The site on CheD, a probable chemoreceptor glutamine deamidase from Clostridia, poses a mixed chemical problem. It is built mostly of loops, where greasy side chains lie among charges and exposed backbone groups. A binder has to cover the greasy parts while leaving the polar ones a partner or access to water.

The target sequence is: MSNLIVVGISDFKIARVPDILVTYALGSCVGTCLYDTSLKLAGLSHILLPESSICKNDNNVMKYADTAIVELVRLMERNGASRYRMIAKIAGGANMFASTGTSVGERNVIAVKNELNKLGIRIVAEDTGKNYGRTVEFNPEDGSMLVKSVLHGIRVL

The starting design, a 92-residue minibinder, is: NPYEDKITPEQNKEKSKEMFREMYKFNKFLDKYAPYLSDEEFEKKLDKLVKKLKRIVAGSEHLYDNVKQGKEQFRFLYSEFKNKHEKKLKNQ

The predicted pose of the binder on its target:
């Protein structure tokens, strides 16, 4: 039986064939998918903020790029994955209320990329930035990520 | 699809533009005045913004979720602007 596994804001989950990971309404948030190509095990994170140190009293490790990425890798490894077989695909990080500085969306993308680099996980596809919201679906069977938007259709990564 | 909007793509585009404009104004305000706001004053201003944004984006679940995301992101930015000001004073 195939299930649609929904990843909410500031959360992450894993899936195997035949299940599909989905997360909705990526504005400034970044959807990060980690995929062990041999196991066909995927993890999807919906990251809201770039760094946890600013909000010291928040225990939600899944909300921040600097804690969520490493914790998702650990979850996948507990389920038989190896970070050395993982690739990443990322989407989101739109500039929803830009000012003269770097937007929260842009900072989220930078933070996710930094964490993936520290872990040695290669980003093989990206659809980030711009000024519109996105929904992503990730299929562990073939490793494809569909990026959907209201005005820009569907893009396959 | 639980995120199928009840408004046209054109209406979504216009609501999105208005939402972005209001968020941009608030970000500019925080950049200038966050160090001089108490937490209570900030939360009151944020609540007023969120109520306004909810009215603007009515009919779009996607944009409503973007408002919820923005609320949390403004709290982060407020804390960061205050930390930056405190650090600047220490470096005098």

Every structure and outcome here is predicted, and none comes from an experiment. The binder meets CheD mainly through helices 1 and 3. Each step edits the parent, the best design so far, and edits carry forward only when the variant becomes the new parent.

## Step 1: F20W/Q73F

Binder F20, in helix 1, rests on target M96, while Q73, in helix 3, touches target L48, L49 and V104 and hydrogen-bonds to the L48 backbone. What does F20W/Q73F do? It is expected to hurt badly. The variant cannot be placed reliably on CheD, so crowding by the larger rings is only a guess.

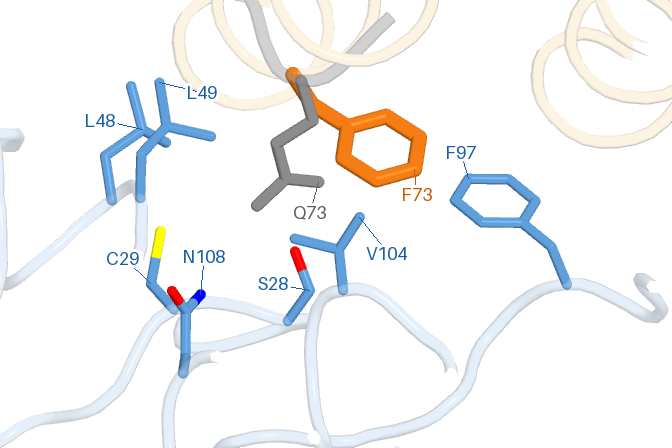
Q73F, with the old side chain gray, the new one orange and target residues including L48, L49 and V104 blue. Here and below, any dashes link polar atoms that lie close in one sampled model; the text follows the consensus of the predictions, so the two can differ.

## Step 2: N66Q

In helix 3, N66 hydrogen-bonds to the backbone of target A25. Does lengthening it with N66Q matter? The prediction hardly moves. Q66 only grazes target A25, M96 and G133, suggesting that the original bond is dispensable.

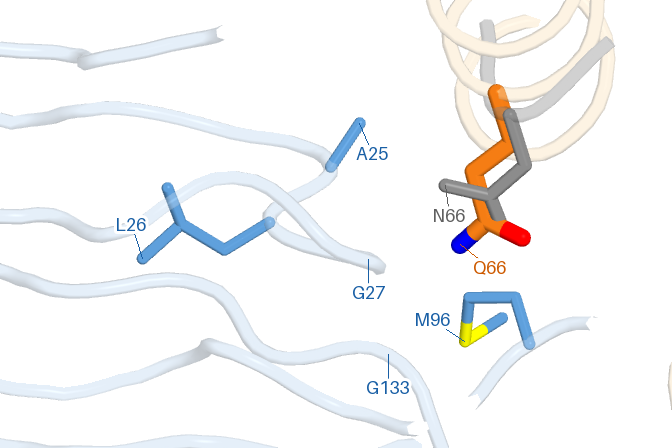
N66Q beside target A25, M96 and G133.

## Step 3: Y24R

The binder's own Y24, in helix 1, lies against target A98 and S99. How does Y24R fare? It is expected to help, and the variant becomes the parent. R24 shifts onto target F97, whose aromatic ring may suit arginine's long chain and flat, positive tip.

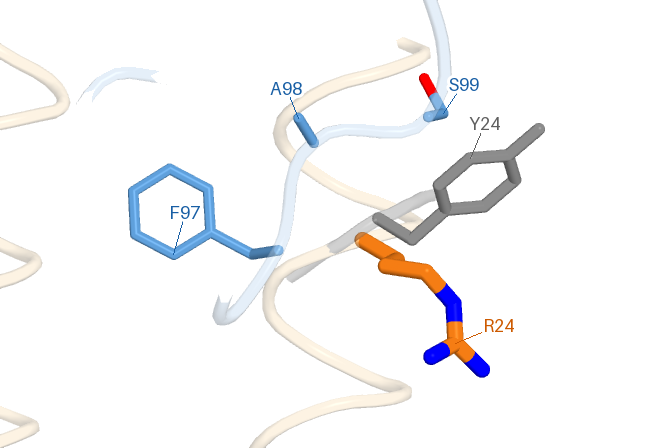
Binder edit Y24R near target F97, A98 and S99.

## Step 4: H62Q/G70F

Along helix 3, H62 touches target A25 and G70 has no steady partner. What follows from H62Q/G70F? The pair is expected to hurt greatly. F70 reaches target M96 and F97, but Q62 only brushes A25 and T135, and binder N66 loses its hydrogen bond. A ring in glycine's place may nudge the helix off its seat.

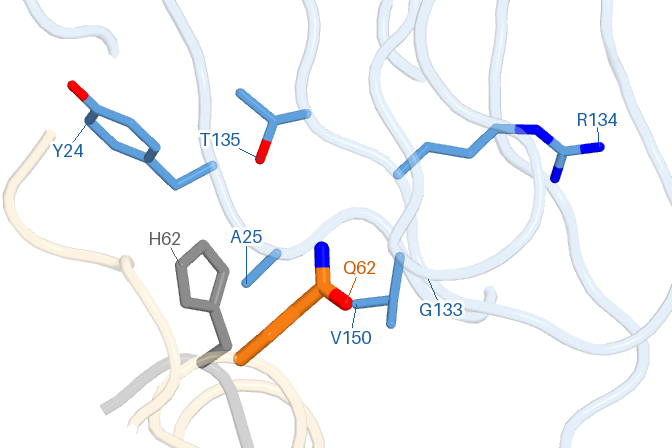
H62Q with target Y24, A25 and T135.

## Step 5: H62M/Q69K

Q69, in helix 3, nestles among target I9, C29 and L48 and hydrogen-bonds to the backbone of A25, which binder H62 also touches. What about H62M/Q69K? This is expected to hurt severely. Both new residues keep those contacts, although binder K13 leaves target L151 and binder N66 loses its bond. Burying lysine's charge is a plausible cost.

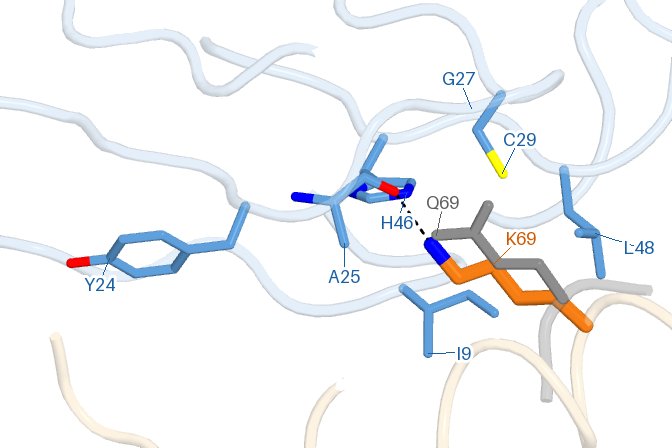
Q69K among target I9, A25, C29 and L48.

## Step 6: F20E/K28L

On helix 1, F20 meets target M96 and K28 meets target S99. Where does F20E/K28L lead? The edits are expected to hurt. E20 still touches M96, but L28 has no steady partner and binder R24 leaves target F97. Either the lost packing or a charge beside methionine could be responsible.

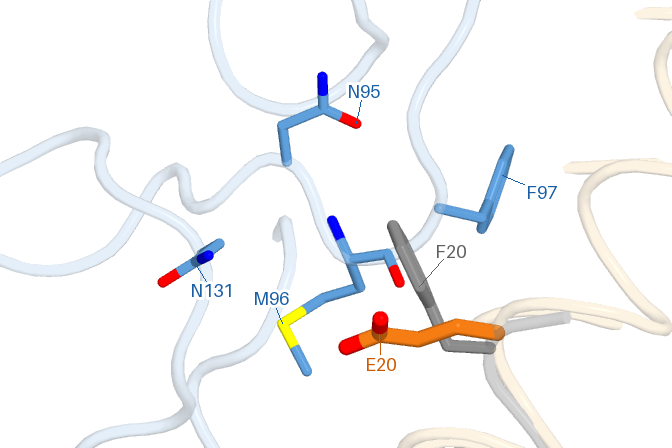
F20E near target M96, F97 and N131.

## Step 7: N12Y/D65Q

N12, in helix 1, makes no lasting contact, and D65, in helix 3, touches target I9. What comes of N12Y/D65Q? Together they are expected to help, giving a new parent. Y12 covers target V150 and L151, while Q65 settles on target A25. Covering that greasy loop probably contributes, though neither edit is tested alone.

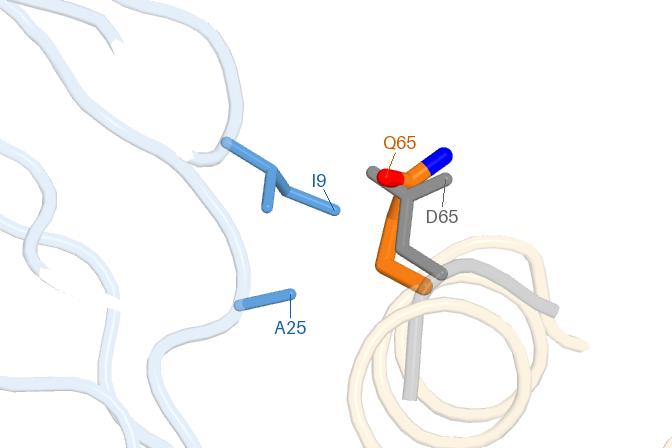
D65Q beside target I9 and A25.

## Step 8: Y3Q/Q69L

Binder loop residue Y3 has no steady partner here, whereas Q69 hydrogen-bonds to the backbone of target A25 and G27. How does Y3Q/Q69L compare? It is expected to hurt a great deal. Q3 touches target Y24, and L69 keeps the packing but forfeits both bonds. With step 5, this suggests a pocket that prefers a neutral, polar side chain.

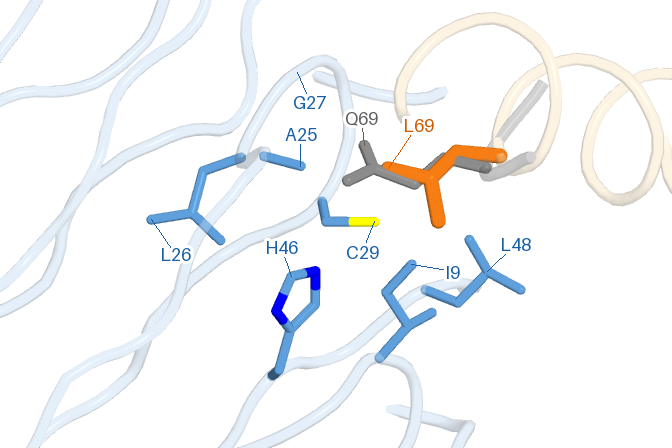
Q69L among target I9, A25, G27, C29 and L48.

## Step 9: N66Y/Q73M

Binder N66 and Q73 hydrogen-bond to the target backbone at A25 and L48, respectively. What happens with N66Y/Q73M? Little difference is expected. Y66 lies against target A25 and G27, and M73 against target F97 and V104. New packing may offset the lost bonds.

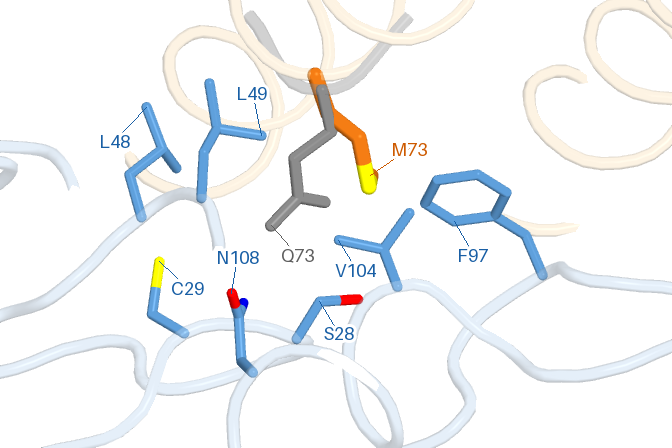
Q73M with target L48, F97 and V104.

## Step 10: Y12L/E72A

Y12 spans target V150 and L151, while E72, in helix 3, touches target L48 and forms a salt bridge with K63. Does Y12L/E72A shift the balance? It is expected to hurt. L12 keeps only V150 and A72 only L48, so reduced coverage and the missing charge pair are both candidate causes.

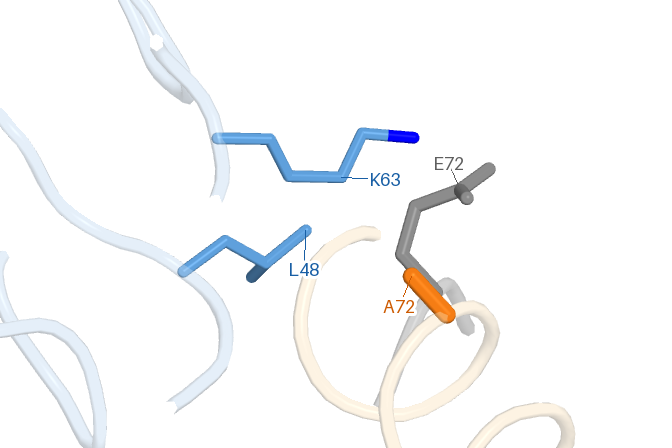
E72A beside target L48 and K63.

## Step 11: N66V/F76I

N66 bonds to target A25, and F76, in helix 3, spreads across target L49, P50, E51, I54, C55 and R107. What is the effect of N66V/F76I? The combination is expected to hurt sharply. V66 makes only glancing contact, and I76 retains just L49 and I54. Since position 66 tolerates other edits, the lost ring is the likelier cause, though both new residues are also branched near the backbone, which can strain a helix.

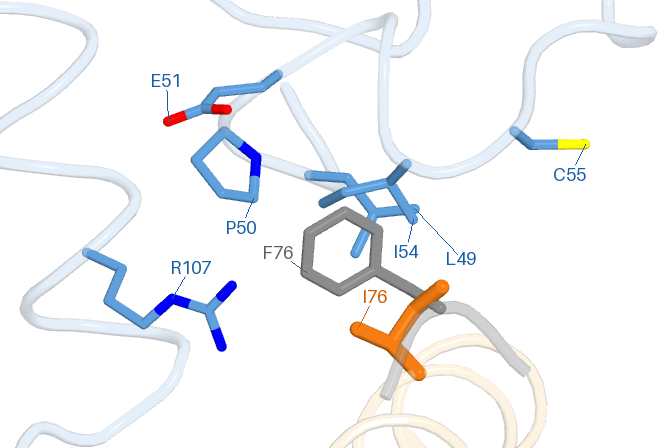
F76I with target L49, P50, I54 and R107.

## Step 12: Y12I/N27F

In helix 1, Y12 covers target V150 and L151, and N27 touches target F97. How does Y12I/N27F turn out? These edits are expected to hurt. F27 adds target A98, but I12 lets go of L151, a loss that may outweigh any gain.

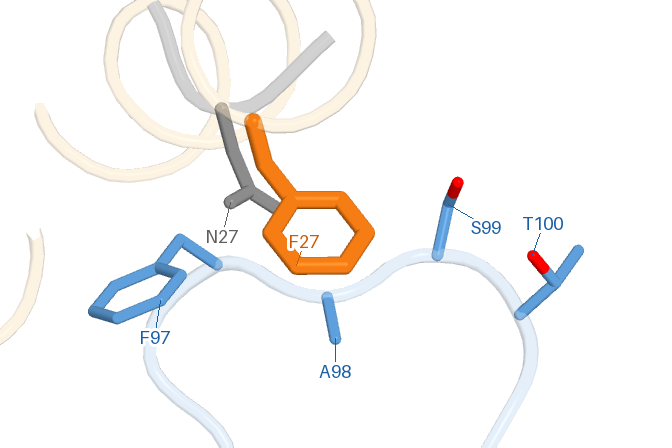
N27F near target F97, A98 and S99.

## Step 13: Y3T

The binder's Y3 still lacks a steady partner. Does Y3T change anything? It is expected neither to help nor to hurt. T3 finds no lasting contact either, consistent with a peripheral position.

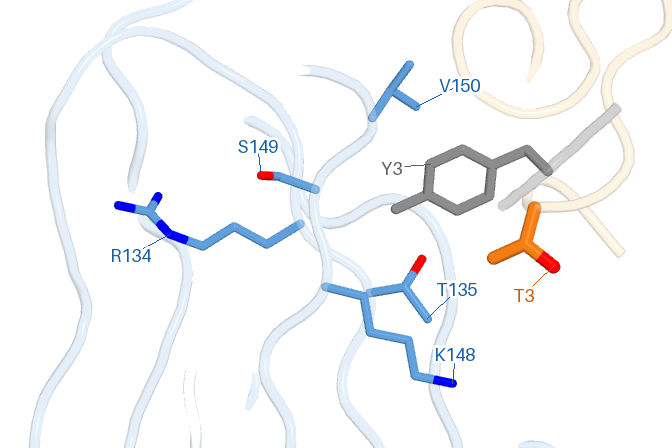
Y3T with target R134, T135 and V150.

## Step 14: Y12V/M23W

M23, in helix 1, rests on target F97, and Y12 on target V150 and L151. What does Y12V/M23W bring? It is expected to hurt heavily. V12 holds only V150, and although W23 touches F97, binder R24 no longer does. Tryptophan may displace its neighbour while valine uncovers L151.

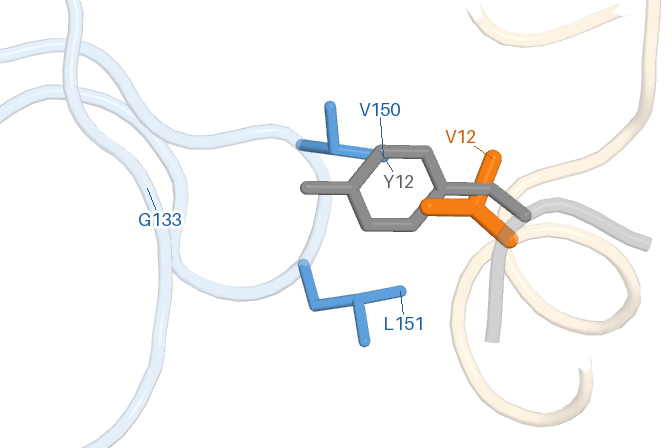
Y12V beside target G133, V150 and L151.

## Step 15: F20Q/N83Q

F20 leans on target M96, while N83, in helix 3, scarcely reaches target I54. How do the amides of F20Q/N83Q fare? They are expected to help, and this variant takes over as parent. Q20 keeps M96 and hydrogen-bonds to the backbone of target N131, while Q83 packs against I54 and bonds to its backbone. Either may benefit from combining packing with an uncharged polar tip.

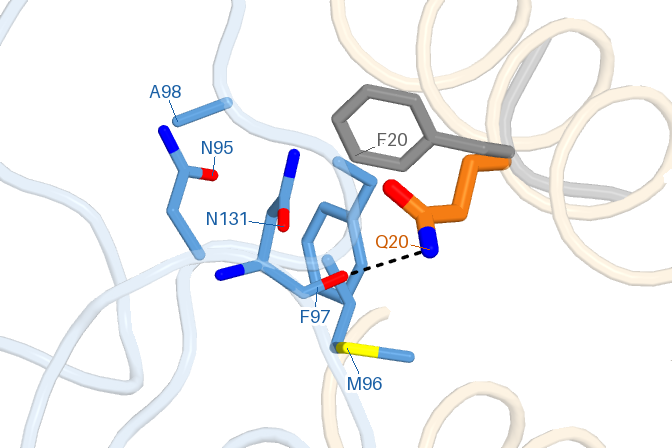
F20Q near target M96, F97 and N131.

## Step 16: Y12W/L77D

L77, in helix 3, sits against target F97 and V104, and Y12 against target V150 and L151. What results from Y12W/L77D? The pair is expected to hurt badly. No trustworthy arrangement of the complex emerges, so new contacts are unknown. Aspartate's charge on a greasy patch is a reasonable suspect.

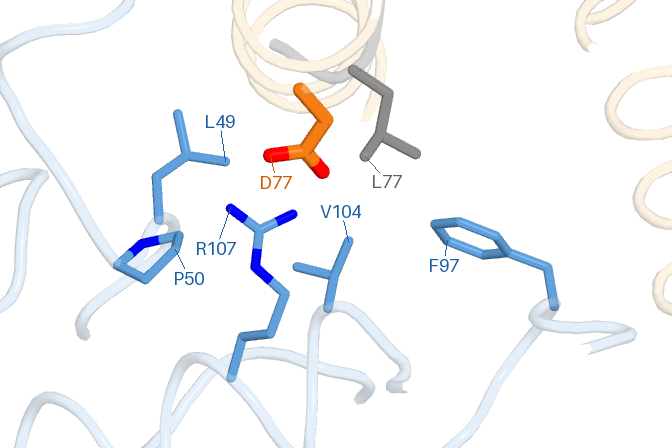
L77D, laid onto the parent's pose, with target L49, F97 and V104.

## Step 17: Y3S/F76E

In this parent, Y3 touches target Y24 and F76 covers target L49, P50, E51 and I54. Which way does Y3S/F76E go? It is expected to hurt. S3 loses contact, and E76 keeps only L49 while approaching target D58. Lost packing and repulsion between the acids probably both count.

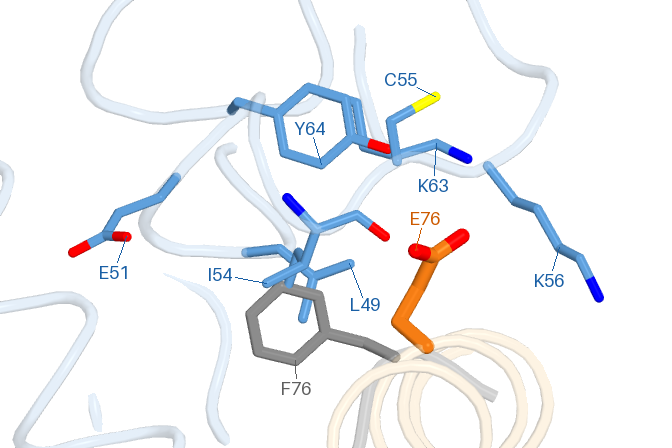
F76E among target L49, E51 and I54.

## Step 18: F76Y/K88R

F76 occupies that same patch, while K88, farther along helix 3, has no steady partner. What does F76Y/K88R do? The expected result is about even, so the parent stays. Y76 packs against target L49, P50, I54 and Y64 and bonds to the E51 backbone, while R88 remains free. Keeping the ring appears to matter more than adding a hydroxyl.

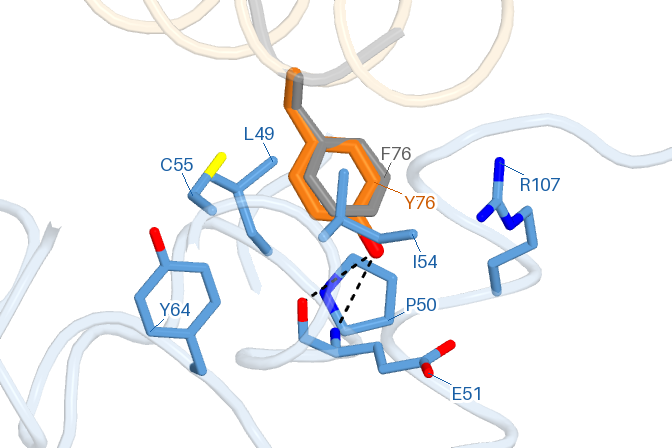
F76Y with target L49, P50, E51, I54 and Y64.

## What CheD wants from a binder

The best design overall carries N12Y/F20Q/Y24R/D65Q/N83Q. It is predicted to be far better than the start, with a confidently modelled interface.

Its sequence is: NPYEDKITPEQYKEKSKEMQREMRKFNKFLDKYAPYLSDEEFEKKLDKLVKKLKRIVAGSEHLYQNVKQGKEQFRFLYSEFKQKHEKKLKNQ

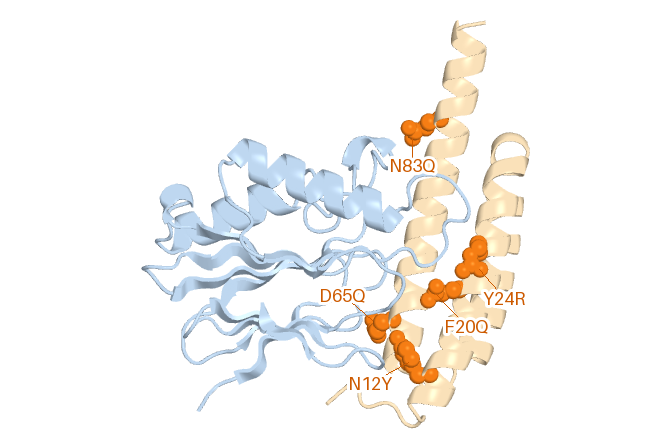
The final complex, with the target pale blue, the binder pale orange and side chains that differ from the start as orange spheres.

On binder helix 3, the predictions favor glutamine at 69 to meet the backbone of target A25 and G27, and an aromatic ring at 76 over target L49, P50 and I54. They also support a greasy residue at 77, an acid at 72 facing target K63, and glutamines at 65 and 83.

On helix 1, they favor tyrosine at 12 across target V150 and L151, glutamine at 20 reaching target M96 and N131, and methionine at 23 with arginine at 24 against target F97. Only Y24R shows its benefit in isolation, so the other preferences are inferred from paired edits. Binder positions 3, 66 and 88 look more forgiving.

The predictions argue against new charges at binder positions 20, 69, 76 and 77, smaller aliphatic residues at 12 and 76, leucine at 69, and bulky rings at 23, 70 and 73. Overall, they favor covering CheD's greasy patches while offering neutral amides to its exposed backbone.